# Reading a nanobody interface, one substitution at a time

The target is a bacterial protein of the polyketide cyclase/dehydrase family, and the chain used here may be only one domain of it. The binder is a nanobody, a single antibody domain that makes contact mainly through three loops, CDR1 to CDR3. Every structure and every outcome below is computed; nothing has been tested at the bench.

Target sequence: MKSYESSATINATPAQVWAVLTDGANWPNWDSGVTKVEGGIEPGAKIRVTSAASPDRTFPVKVTAMTPHSGMTFSGGMPLGLFRGVRTYTLSSTSDSVTEFRMREEYTGLMLPLIWKSMPDLQPSFDQFASGLKKRVEGGA

Starting binder sequence: DVQLQESGGGLVQAGGSLRLSCAASGSINDFAILGWWRQAPGKEREFVARIVYQFGRNLADSVKGRFTISIDSAENTLALQMNRLKPEDTAVYYCFALKLKKYWGQGTQVTVSS

A model of the two together, with the target as the first chain:
């Protein structure tokens, strides 16, 4: 299984982190690595995401699971099992005012060997999202 | 079943610019990898630039800073902007796409004169 993961310890409640994380329209306004989110992040929604890494393409993503203050899952990729990315955002409370944020994306599909071999290293962008979320939440945006 | 058609090749003086275009018969946004390879006379086909799904792009070291790869979704085309061209950039340039299999265009000649 091929994957990327990042995390951050955020000095805020899960509700405070969740409010920033699920406000997709404002992702471009902090260091998320995302330049546009079209549509609201809601259970079952189909949204479109544009990242700084691929600014000339938008990508349809489905919000497949969403548990307020706890986590959400996005699913995207190509049809017919050719390629799939499942991204999970997880919030867990370590104390009343501290949240552990984790973002993990797992890749599968018939074309994965060729796609994975050709991908640039995504670790910096995963780290950017986690660090950017932390800064946005802790800075009181 | 996918057809790729390159355009924009030609003769240009060293230091000049060219913009290559590649039209696809299907939606260009459906391809996992889109890119450009080139083949100079007597050499093997070599990688120039590619876009990998939503994850970013790679360019060969020899063209970094000079070439830019992009997608025009409205025109359904893949483009290669080539600036500060050198004689060693002379080659047939091939559009490449990956979906169910690898697809190649017919190629377009780029000739850079000194």
């Amino acid at each position: 299984m091929k994957s990327y993961e990042s995390s951050a310890t955020i000095n805020a409640t899960p509700a405070q982190v969740w409010a920033v994380l699920t406000d997709g329209a404002n992702w471009p306004n902090w260091d998320s690595g995302v330049t546009k989110v079209e549509g609201g992040i809601e259970p079952g929604a189909k949204i479109r995401v544009t990242s700084a890494a691929s600014p000339d393409r938008t990508f349809p993503v489905k919000v497949t699971a969403m548990t307020p203050h706890s986590g959400m899952t996005f699913s995207g990729g190509m049809p017919l099992g050719l390629f799939r990315g499942v991204r999970t955002y997880t919030l867990s409370s370590t104390s009343d005012s501290v949240t552990e944020f984790r973002m993990r994306e797992e890749y599968t599909g018939l074309m994965l060997p060729l796609i994975w071999k050709s991908m640039p290293d995504l670790q910096p962008s995963f780290d950017q999202f986690a660090s950017g979320l932390k800064k946005r939440v802790e800075g009181g945006a | 079943d996918v057809q790729l058609q390159e355009s924009g090749g030609g003769l240009v003086q060293a230091g000049g610019s060219l913009r290559l275009s590649c039209a696809a018969s299907g939606s260009i946004n459906d391809f996992a990898i889109l890119g450009w390879w080139r083949q100079a006379p007597g050499k093997e086909r070599e990688f120039v630039a590619r876009i990998v799904y939503q994850f970013g792009r790679n360019l060969a070291d020899s063209v970094k800073g000079r070439f830019t790869i992009s997608i025009d979704s409205a025109e359904n085309t893949l483009a290669l902007q080539m600036n500060r061209l050198k004689p060693e950039d002379t080659a047939v340039y091939y559009c490449f796409a990956l979906k169910l299999k690898k697809y190649w265009g017919q190629g377009t000649q780029v000739t850079v004169s000194s």

Residues are numbered sequentially along each chain, not by an antibody scheme.

## How the starting design sits

The nanobody faces a largely greasy patch of the target, built from a helix (M111, L114, I115, S118), strands (G77, M78, F83, Y107) and loops (S54 to F59, L82, M119, P120).

CDR2 does most of the work. The binder's Y53 lies against the target's F59, G77, M78 and F83, and its side chain hydrogen-bonds to the backbone of G77. F55 sits among F83, Y107, M119 and L122. R50 and V52 lie along S118, with V52 also reaching M119 and P120, and the binder's R57 forms a salt bridge with the target's D56. From CDR1, the backbones of N29 and F31 hydrogen-bond to the target's R57, while CDR3 places L98 against M111 and L114.

This design is the first template. Each trial changes the current template, which is replaced only when a new design is predicted to bind better.

## F55V + G56Y

Both substitutions are in CDR2. F55 fills the greasy site between F83, Y107, M119 and L122; its neighbour G56 only grazes A53 and P120.

Status of this pair: predicted affinity is diminished versus the template, which stays. The whole pose shifts. V55 now meets the target's R57 and F59, Y56 takes up contacts with S118, M119 and P120, and the backbone bonds from N29 and F31 are gone. Valine is probably too small to replace phenylalanine here, though the pair cannot show which change matters more.

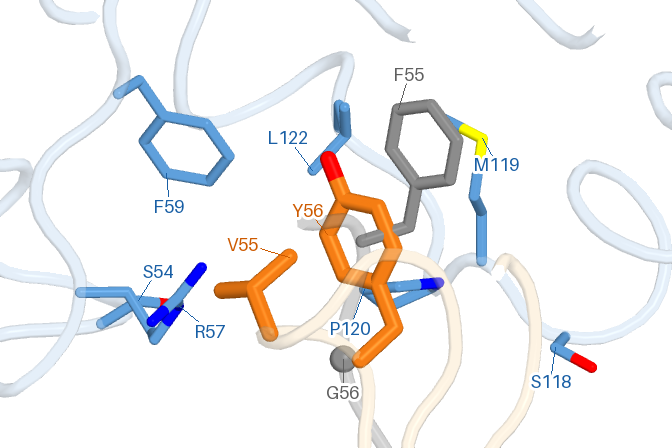
Close-up of F55V + G56Y with the old binder laid onto the new pose, old side chains gray, new ones orange, and target residues including R57, F59, S118, M119 and P120 blue. Only one of the repeated predictions is pictured each time, with dashes for its possible hydrogen bonds; the text follows the consensus of the predictions, so the two can differ.

## N58V

N58, late in CDR2, makes only slight contact with the target's S118 and P120. The substitution swaps a polar side chain for a nonpolar one.

What N58V does, basically, is boost the predicted binding, so this design becomes the template. V58 now rests against P120. A likely reason is that a nonpolar side chain suits a proline surface better than asparagine's polar amide.

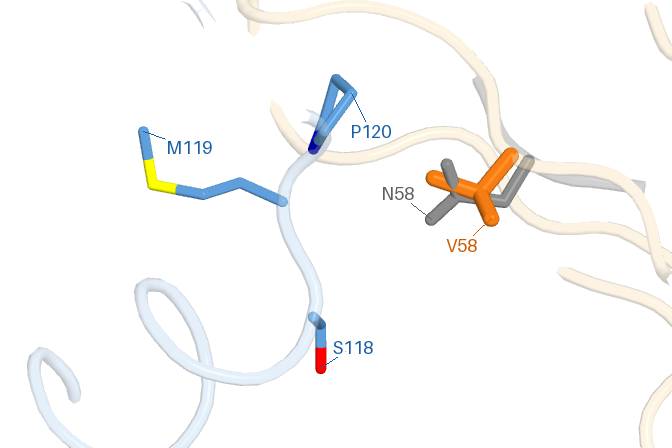
Close-up of N58V beside the target's S118, M119 and P120.

## F55H

Here F55 is changed alone, from the same greasy site against F83, Y107, M119 and L122. Histidine is also a ring, but smaller and more polar.

The consequence of F55H is preserved binding, as far as the prediction goes, and the template stays. H55 still touches F83, M119 and L122 and adds P120, but loses Y107. Nearby, the side chain of Q54 gains a hydrogen bond to the backbone of F59, while S73 loses its own to D56. Keeping a flat aromatic ring may be what preserves the fit.

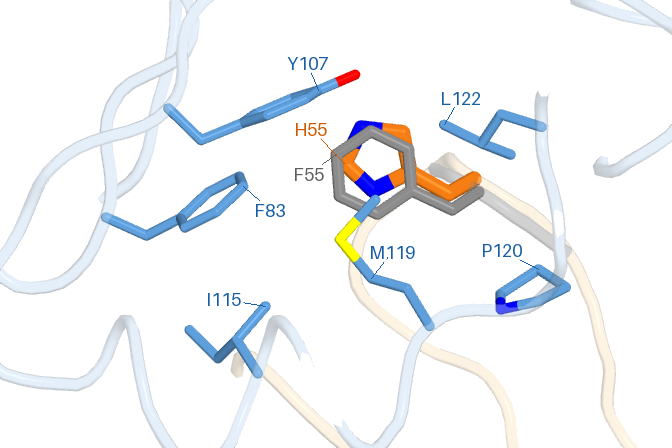
Close-up of F55H with the target's F83, Y107, I115, M119, P120 and L122.

## Y53K

Y53 is the CDR2 tyrosine that covers F59, G77, M78 and F83 and hydrogen-bonds to the backbone of G77. Lysine is long too, but charged and without a ring.

The binder with Y53K should, by prediction, bind the target less avidly than the template, which is kept. K53 still touches F59 and F83, and its backbone bonds to the target's S54 and R57, but contact with G77 and M78 disappears. The likely cost is an aromatic surface traded for a charged chain in greasy surroundings.

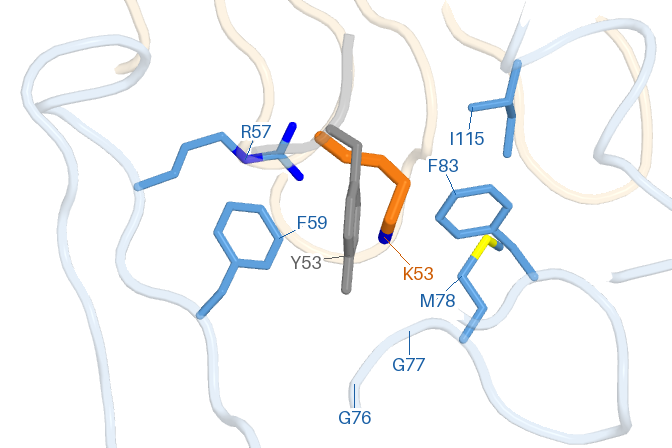
Close-up of Y53K with target residues including F59, G77, M78 and F83.

## F55M

F55 again, still against F83, Y107, M119 and L122, and now replaced by methionine, which is flexible and nonpolar.

With F55M applied, binding to the target is presumably maintained, and the template is unchanged. M55 keeps F83, M119 and L122 and gives up Y107. Methionine is probably long and greasy enough to stand in for the ring.

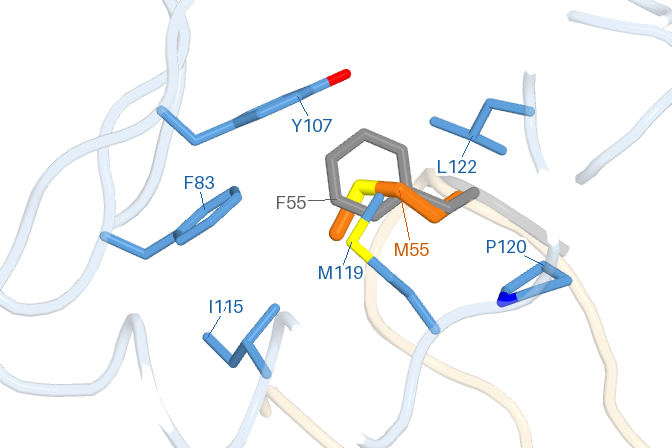
Close-up of F55M with the target's F83, Y107, I115, M119, P120 and L122.

## R50V + G56D

R50, at the start of CDR2, lies against S118, and its side chain hydrogen-bonds to that residue's backbone. G56 grazes A53 and P120. The pair removes one positive charge and adds a negative one.

With R50V + G56D, the binder is predicted to bind the target far less tightly, and the template stays. The model finds no placement it can trust, so new contacts cannot be read. Valine cannot form arginine's hydrogen bond, which may contribute, but the two changes are not separated.

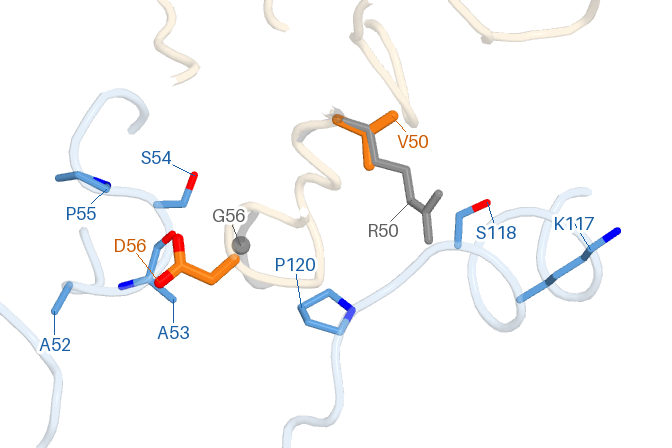
Close-up of R50V + G56D laid onto the earlier design's pose, with target residues including A53, K117, S118 and P120.

## L98A

L98, in CDR3, lies against the helix residues M111 and L114. Alanine cuts that side chain back to a stub.

Status of L98A: predicted affinity improves over the template, and this design takes its place. A98 itself now hardly meets M111 and L114. Instead, A32 reaches M111, I33 reaches L114 and V52 reaches I115, though F31 loses its backbone bond to the target's R57. The smaller residue may make room for its neighbours to settle closer.

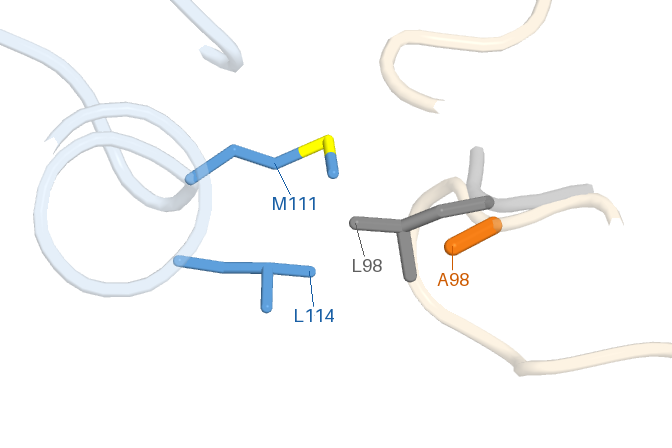
Close-up of L98A with the target's M111 and L114.

## V52I + R57D

V52 lies against I115, S118 and M119. The binder's R57 rests on P55. One substitution adds a little bulk; the other reverses a charge.

What V52I + R57D does, basically, is sharply reduce predicted binding, so the template is kept. I52 holds S118 and M119 but loses I115, D57 just brushes A53 and P120, and K99 lets go of M78 and L82. F31 does regain its backbone bond to the target's R57. Extra bulk at 52 may fit poorly, but the pair leaves the cause open.

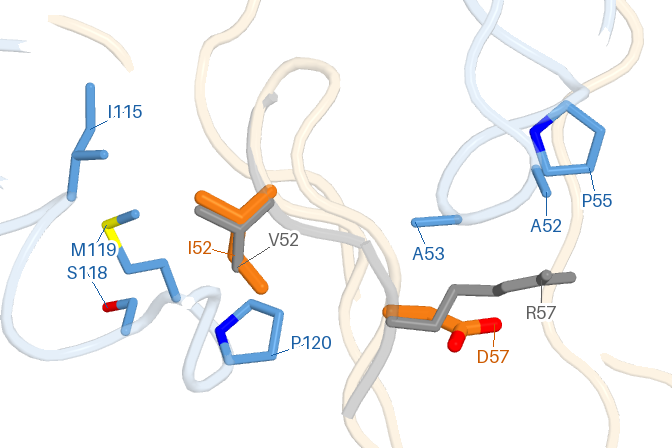
Close-up of V52I + R57D with target residues including P55, I115, S118, M119 and P120.

## Q54S + K99L

Q54, in CDR2, rests on F59. K99, in CDR3, lies across M78 and L82, a greasy place for a charged residue.

The consequence of Q54S + K99L is strengthened binding, by prediction, and this design becomes the template. L99 keeps M78 and L82 and adds M111. The binder's S54 still touches F59, and its backbone bonds to the target's own S54. F31 regains its backbone bond to R57 and F55 adds P120, while Y53 loses its backbone bond and A32 leaves M111. A nonpolar residue suits the site around 99, though Q54S may share the credit.

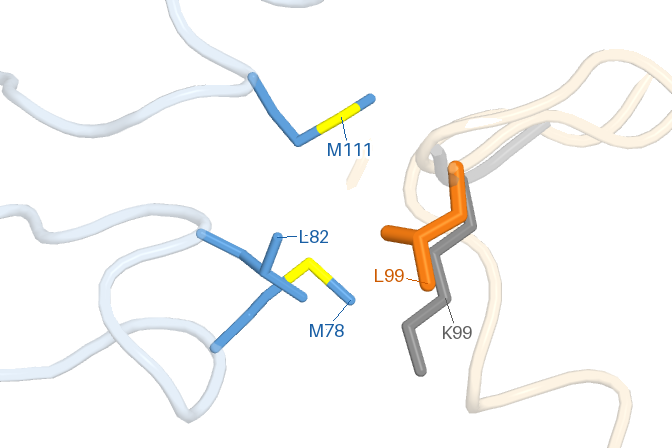
Close-up of K99L with the target's M78, L82 and M111.

## R57D

The binder's R57 touches P55 and forms a salt bridge with the target's D56. Aspartate removes that pairing and puts two negative charges in the same neighbourhood.

The binder with R57D should bind the target as avidly as the template, according to the prediction, and the template stays. D57 only skims A53 and P120, but the backbones of A32 and Y53 gain bonds to the target's R57, and L100 touches L110. These gains may offset the lost salt bridge.

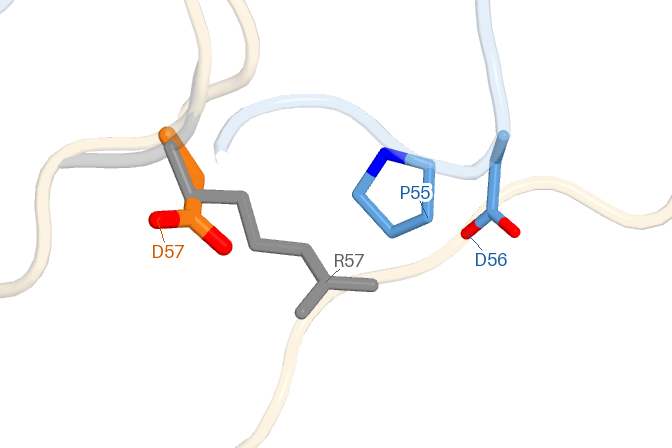
Close-up of R57D with the target's P55 and D56.

## S54G

The binder's S54 rests on F59, and its backbone bonds to the target's S54. Glycine removes the side chain altogether.

With S54G applied, binding is presumably maintained, and the template does not change. The contact with F59 goes, the backbone bond remains, and Y53 regains its backbone bond to the target's R57. A backbone bond needs no side chain, which may be why so little changes.

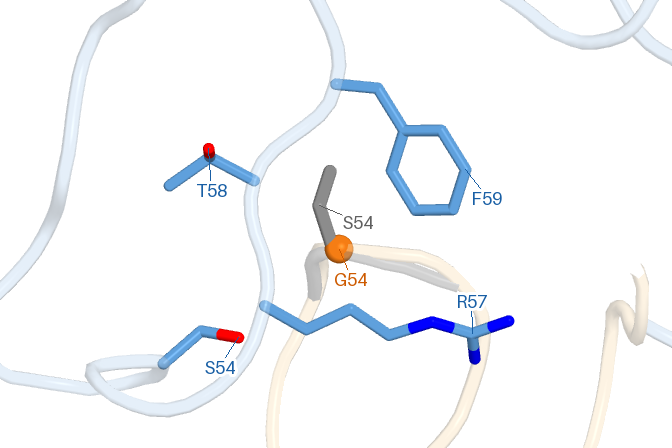
Close-up of S54G with the target's S54, R57, T58 and F59.

## R50S + F55M

R50 still lies on S118 and bonds to its backbone. F55 now touches F83, Y107, I115, M119, P120 and L122. Both side chains change at once.

With R50S + F55M, the binder appears, in the model, to bind the target far less tightly, and the template is retained. S50 scarcely meets S118 and its hydrogen bond is lost, while M55 keeps F83, Y107, M119 and L122. Serine is probably too short to do arginine's job. F55M alone changed little in an earlier template, which points towards position 50 without proving it.

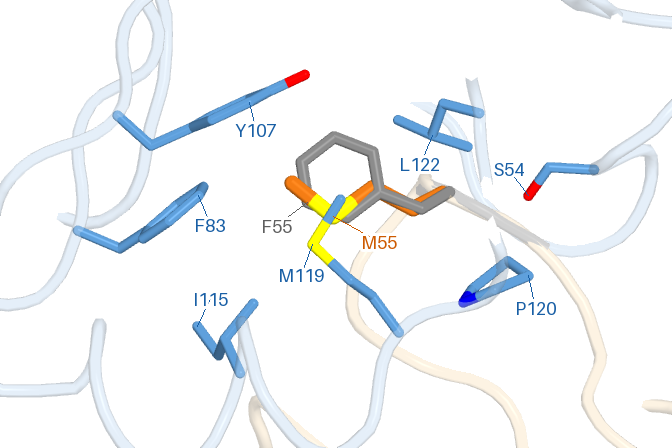
Close-up of F55M from the R50S + F55M design, with target residues including F83, Y107, I115, M119 and L122.

## R50E + F55L

The same two positions change again, from the same starting contacts. Glutamate reverses the charge at 50, and leucine is a smaller greasy residue at 55.

Status of this pair: predicted affinity is greatly diminished versus the template, which stays. E50 has only marginal contact with S118 and no hydrogen bond. L55 touches F59, F83 and M119. New contacts from Y53 and S54 to the target's R57, and from the S54 side chain to the backbone of T58, do not rescue it. Losing arginine's positive charge and hydrogen bond may weigh most, but the pair does not isolate it.

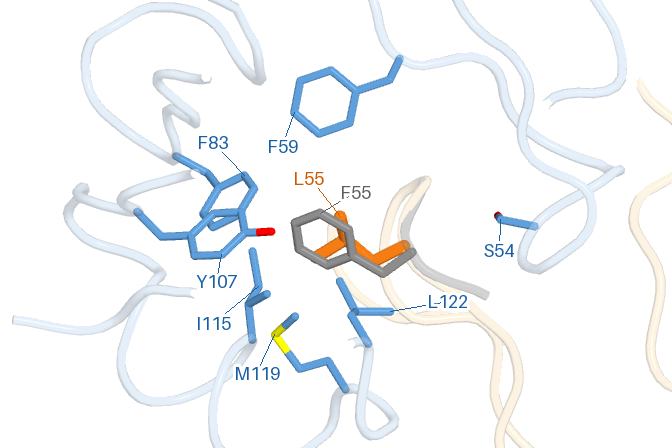
Close-up of F55L from the R50E + F55L design, with target residues including F59, F83, Y107, I115 and M119.

## K102R

K102, near the end of CDR3, has no steady contact with the target. Arginine keeps the positive charge.

What K102R does, basically, is leave predicted binding as it was, and the template stays. R102 comes near the target's K117, a like charge that offers no attraction. Swapping one positive residue for another at the interface's edge probably alters little.

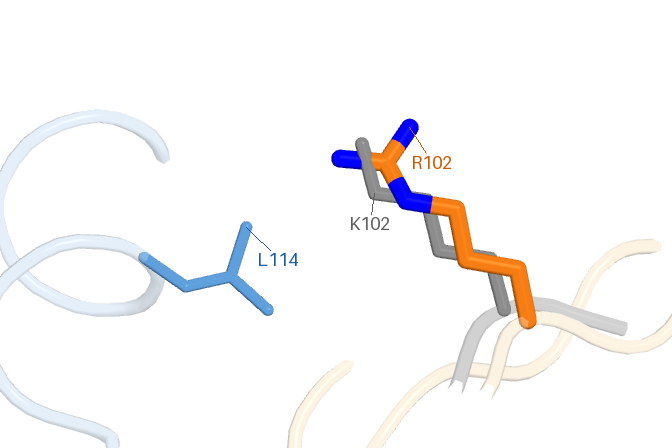
Close-up of K102R with the target's L114.

## V52L + S54T

V52 lies against I115, S118 and M119. The binder's S54 touches F59 and bonds through its backbone to the target's S54. Both replacements are larger.

The consequence of V52L + S54T is greatly weakened binding, by prediction, so the template is kept. No reliable pose emerges, and new contacts cannot be described. Added bulk in a close-fitting stretch of CDR2 is a plausible cause, shared between the two in unknown proportion.

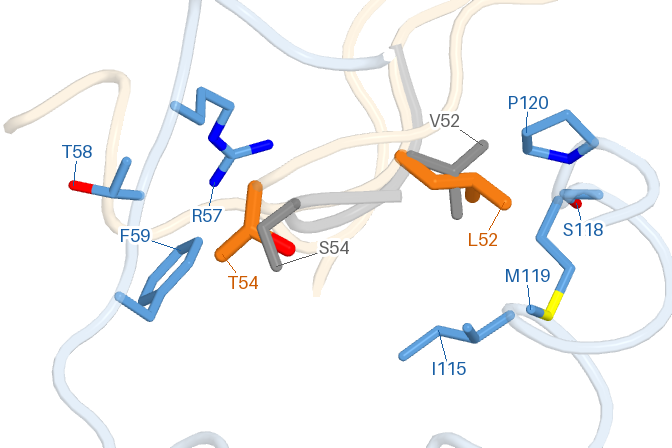
Close-up of V52L + S54T laid onto the earlier design's pose, with target residues including F59, I115, S118 and M119.

## L99P

L99 spans M78, L82 and M111. Proline is nonpolar too, but compact and rigid.

The binder with L99P should bind the target less avidly than the template, the model suggests, so the template stands. P99 drops M78 and L82 and makes only faint contact with M111 and L114. V52 also loses I115, despite new backbone bonds from I28 and A32 to the target's R57. Proline probably cannot cover the greasy surface that leucine does.

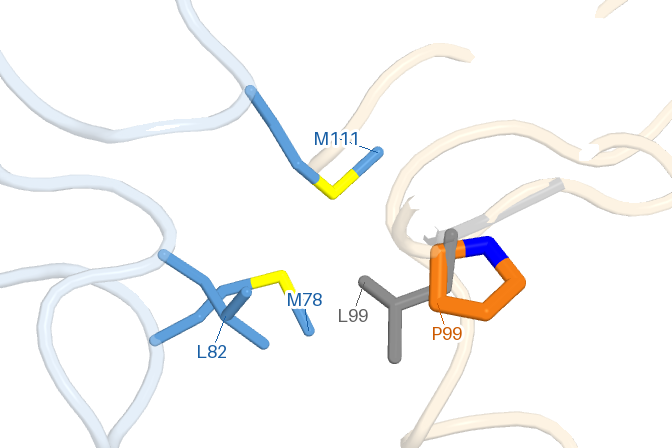
Close-up of L99P with the target's M78, L82 and M111.

## The best design

The overall best is the design carrying N58V, L98A and Q54S + K99L, predicted to bind far more strongly than the starting design.

Final binder sequence: DVQLQESGGGLVQAGGSLRLSCAASGSINDFAILGWWRQAPGKEREFVARIVYSFGRVLADSVKGRFTISIDSAENTLALQMNRLKPEDTAVYYCFAALLKKYWGQGTQVTVSS

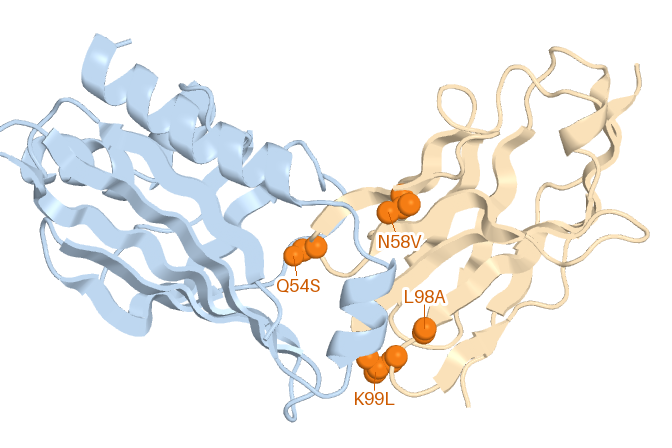
The whole final complex, target pale blue and binder pale orange, with the side chains that differ from the start shown as orange spheres.

## What this target wants from a binder

The predictions favor a CDR2 that presents mostly greasy side chains, anchored by a few polar contacts. Position 53 wants tyrosine, for its ring against F59, M78 and F83 and its bond to G77; lysine there is predicted to cost affinity. Position 55 wants something sizeable: phenylalanine, histidine and methionine look interchangeable when changed alone, while valine and leucine appeared only in weaker pairs.

Arginine looks important at 50, beside S118. Valine, serine and glutamate all accompanied large predicted losses, though always with a second change. Valine at 52 is likewise the safer choice, since isoleucine and leucine appeared only in pairs that fared far worse. At 58, nonpolar valine is favored over asparagine, next to P120.

In CDR3, the predictions favor a small alanine at 98 and a leucine at 99, over M78, L82 and M111. Proline at 99 is best avoided; the gain from replacing lysine there is less certain, because Q54S came with it.

Other positions look forgiving: serine or glycine at 54, arginine or aspartate at 57, lysine or arginine at 102. The broad lesson is to match greasy with greasy, protect the few polar anchors, and be wary of added bulk where the fit is already close.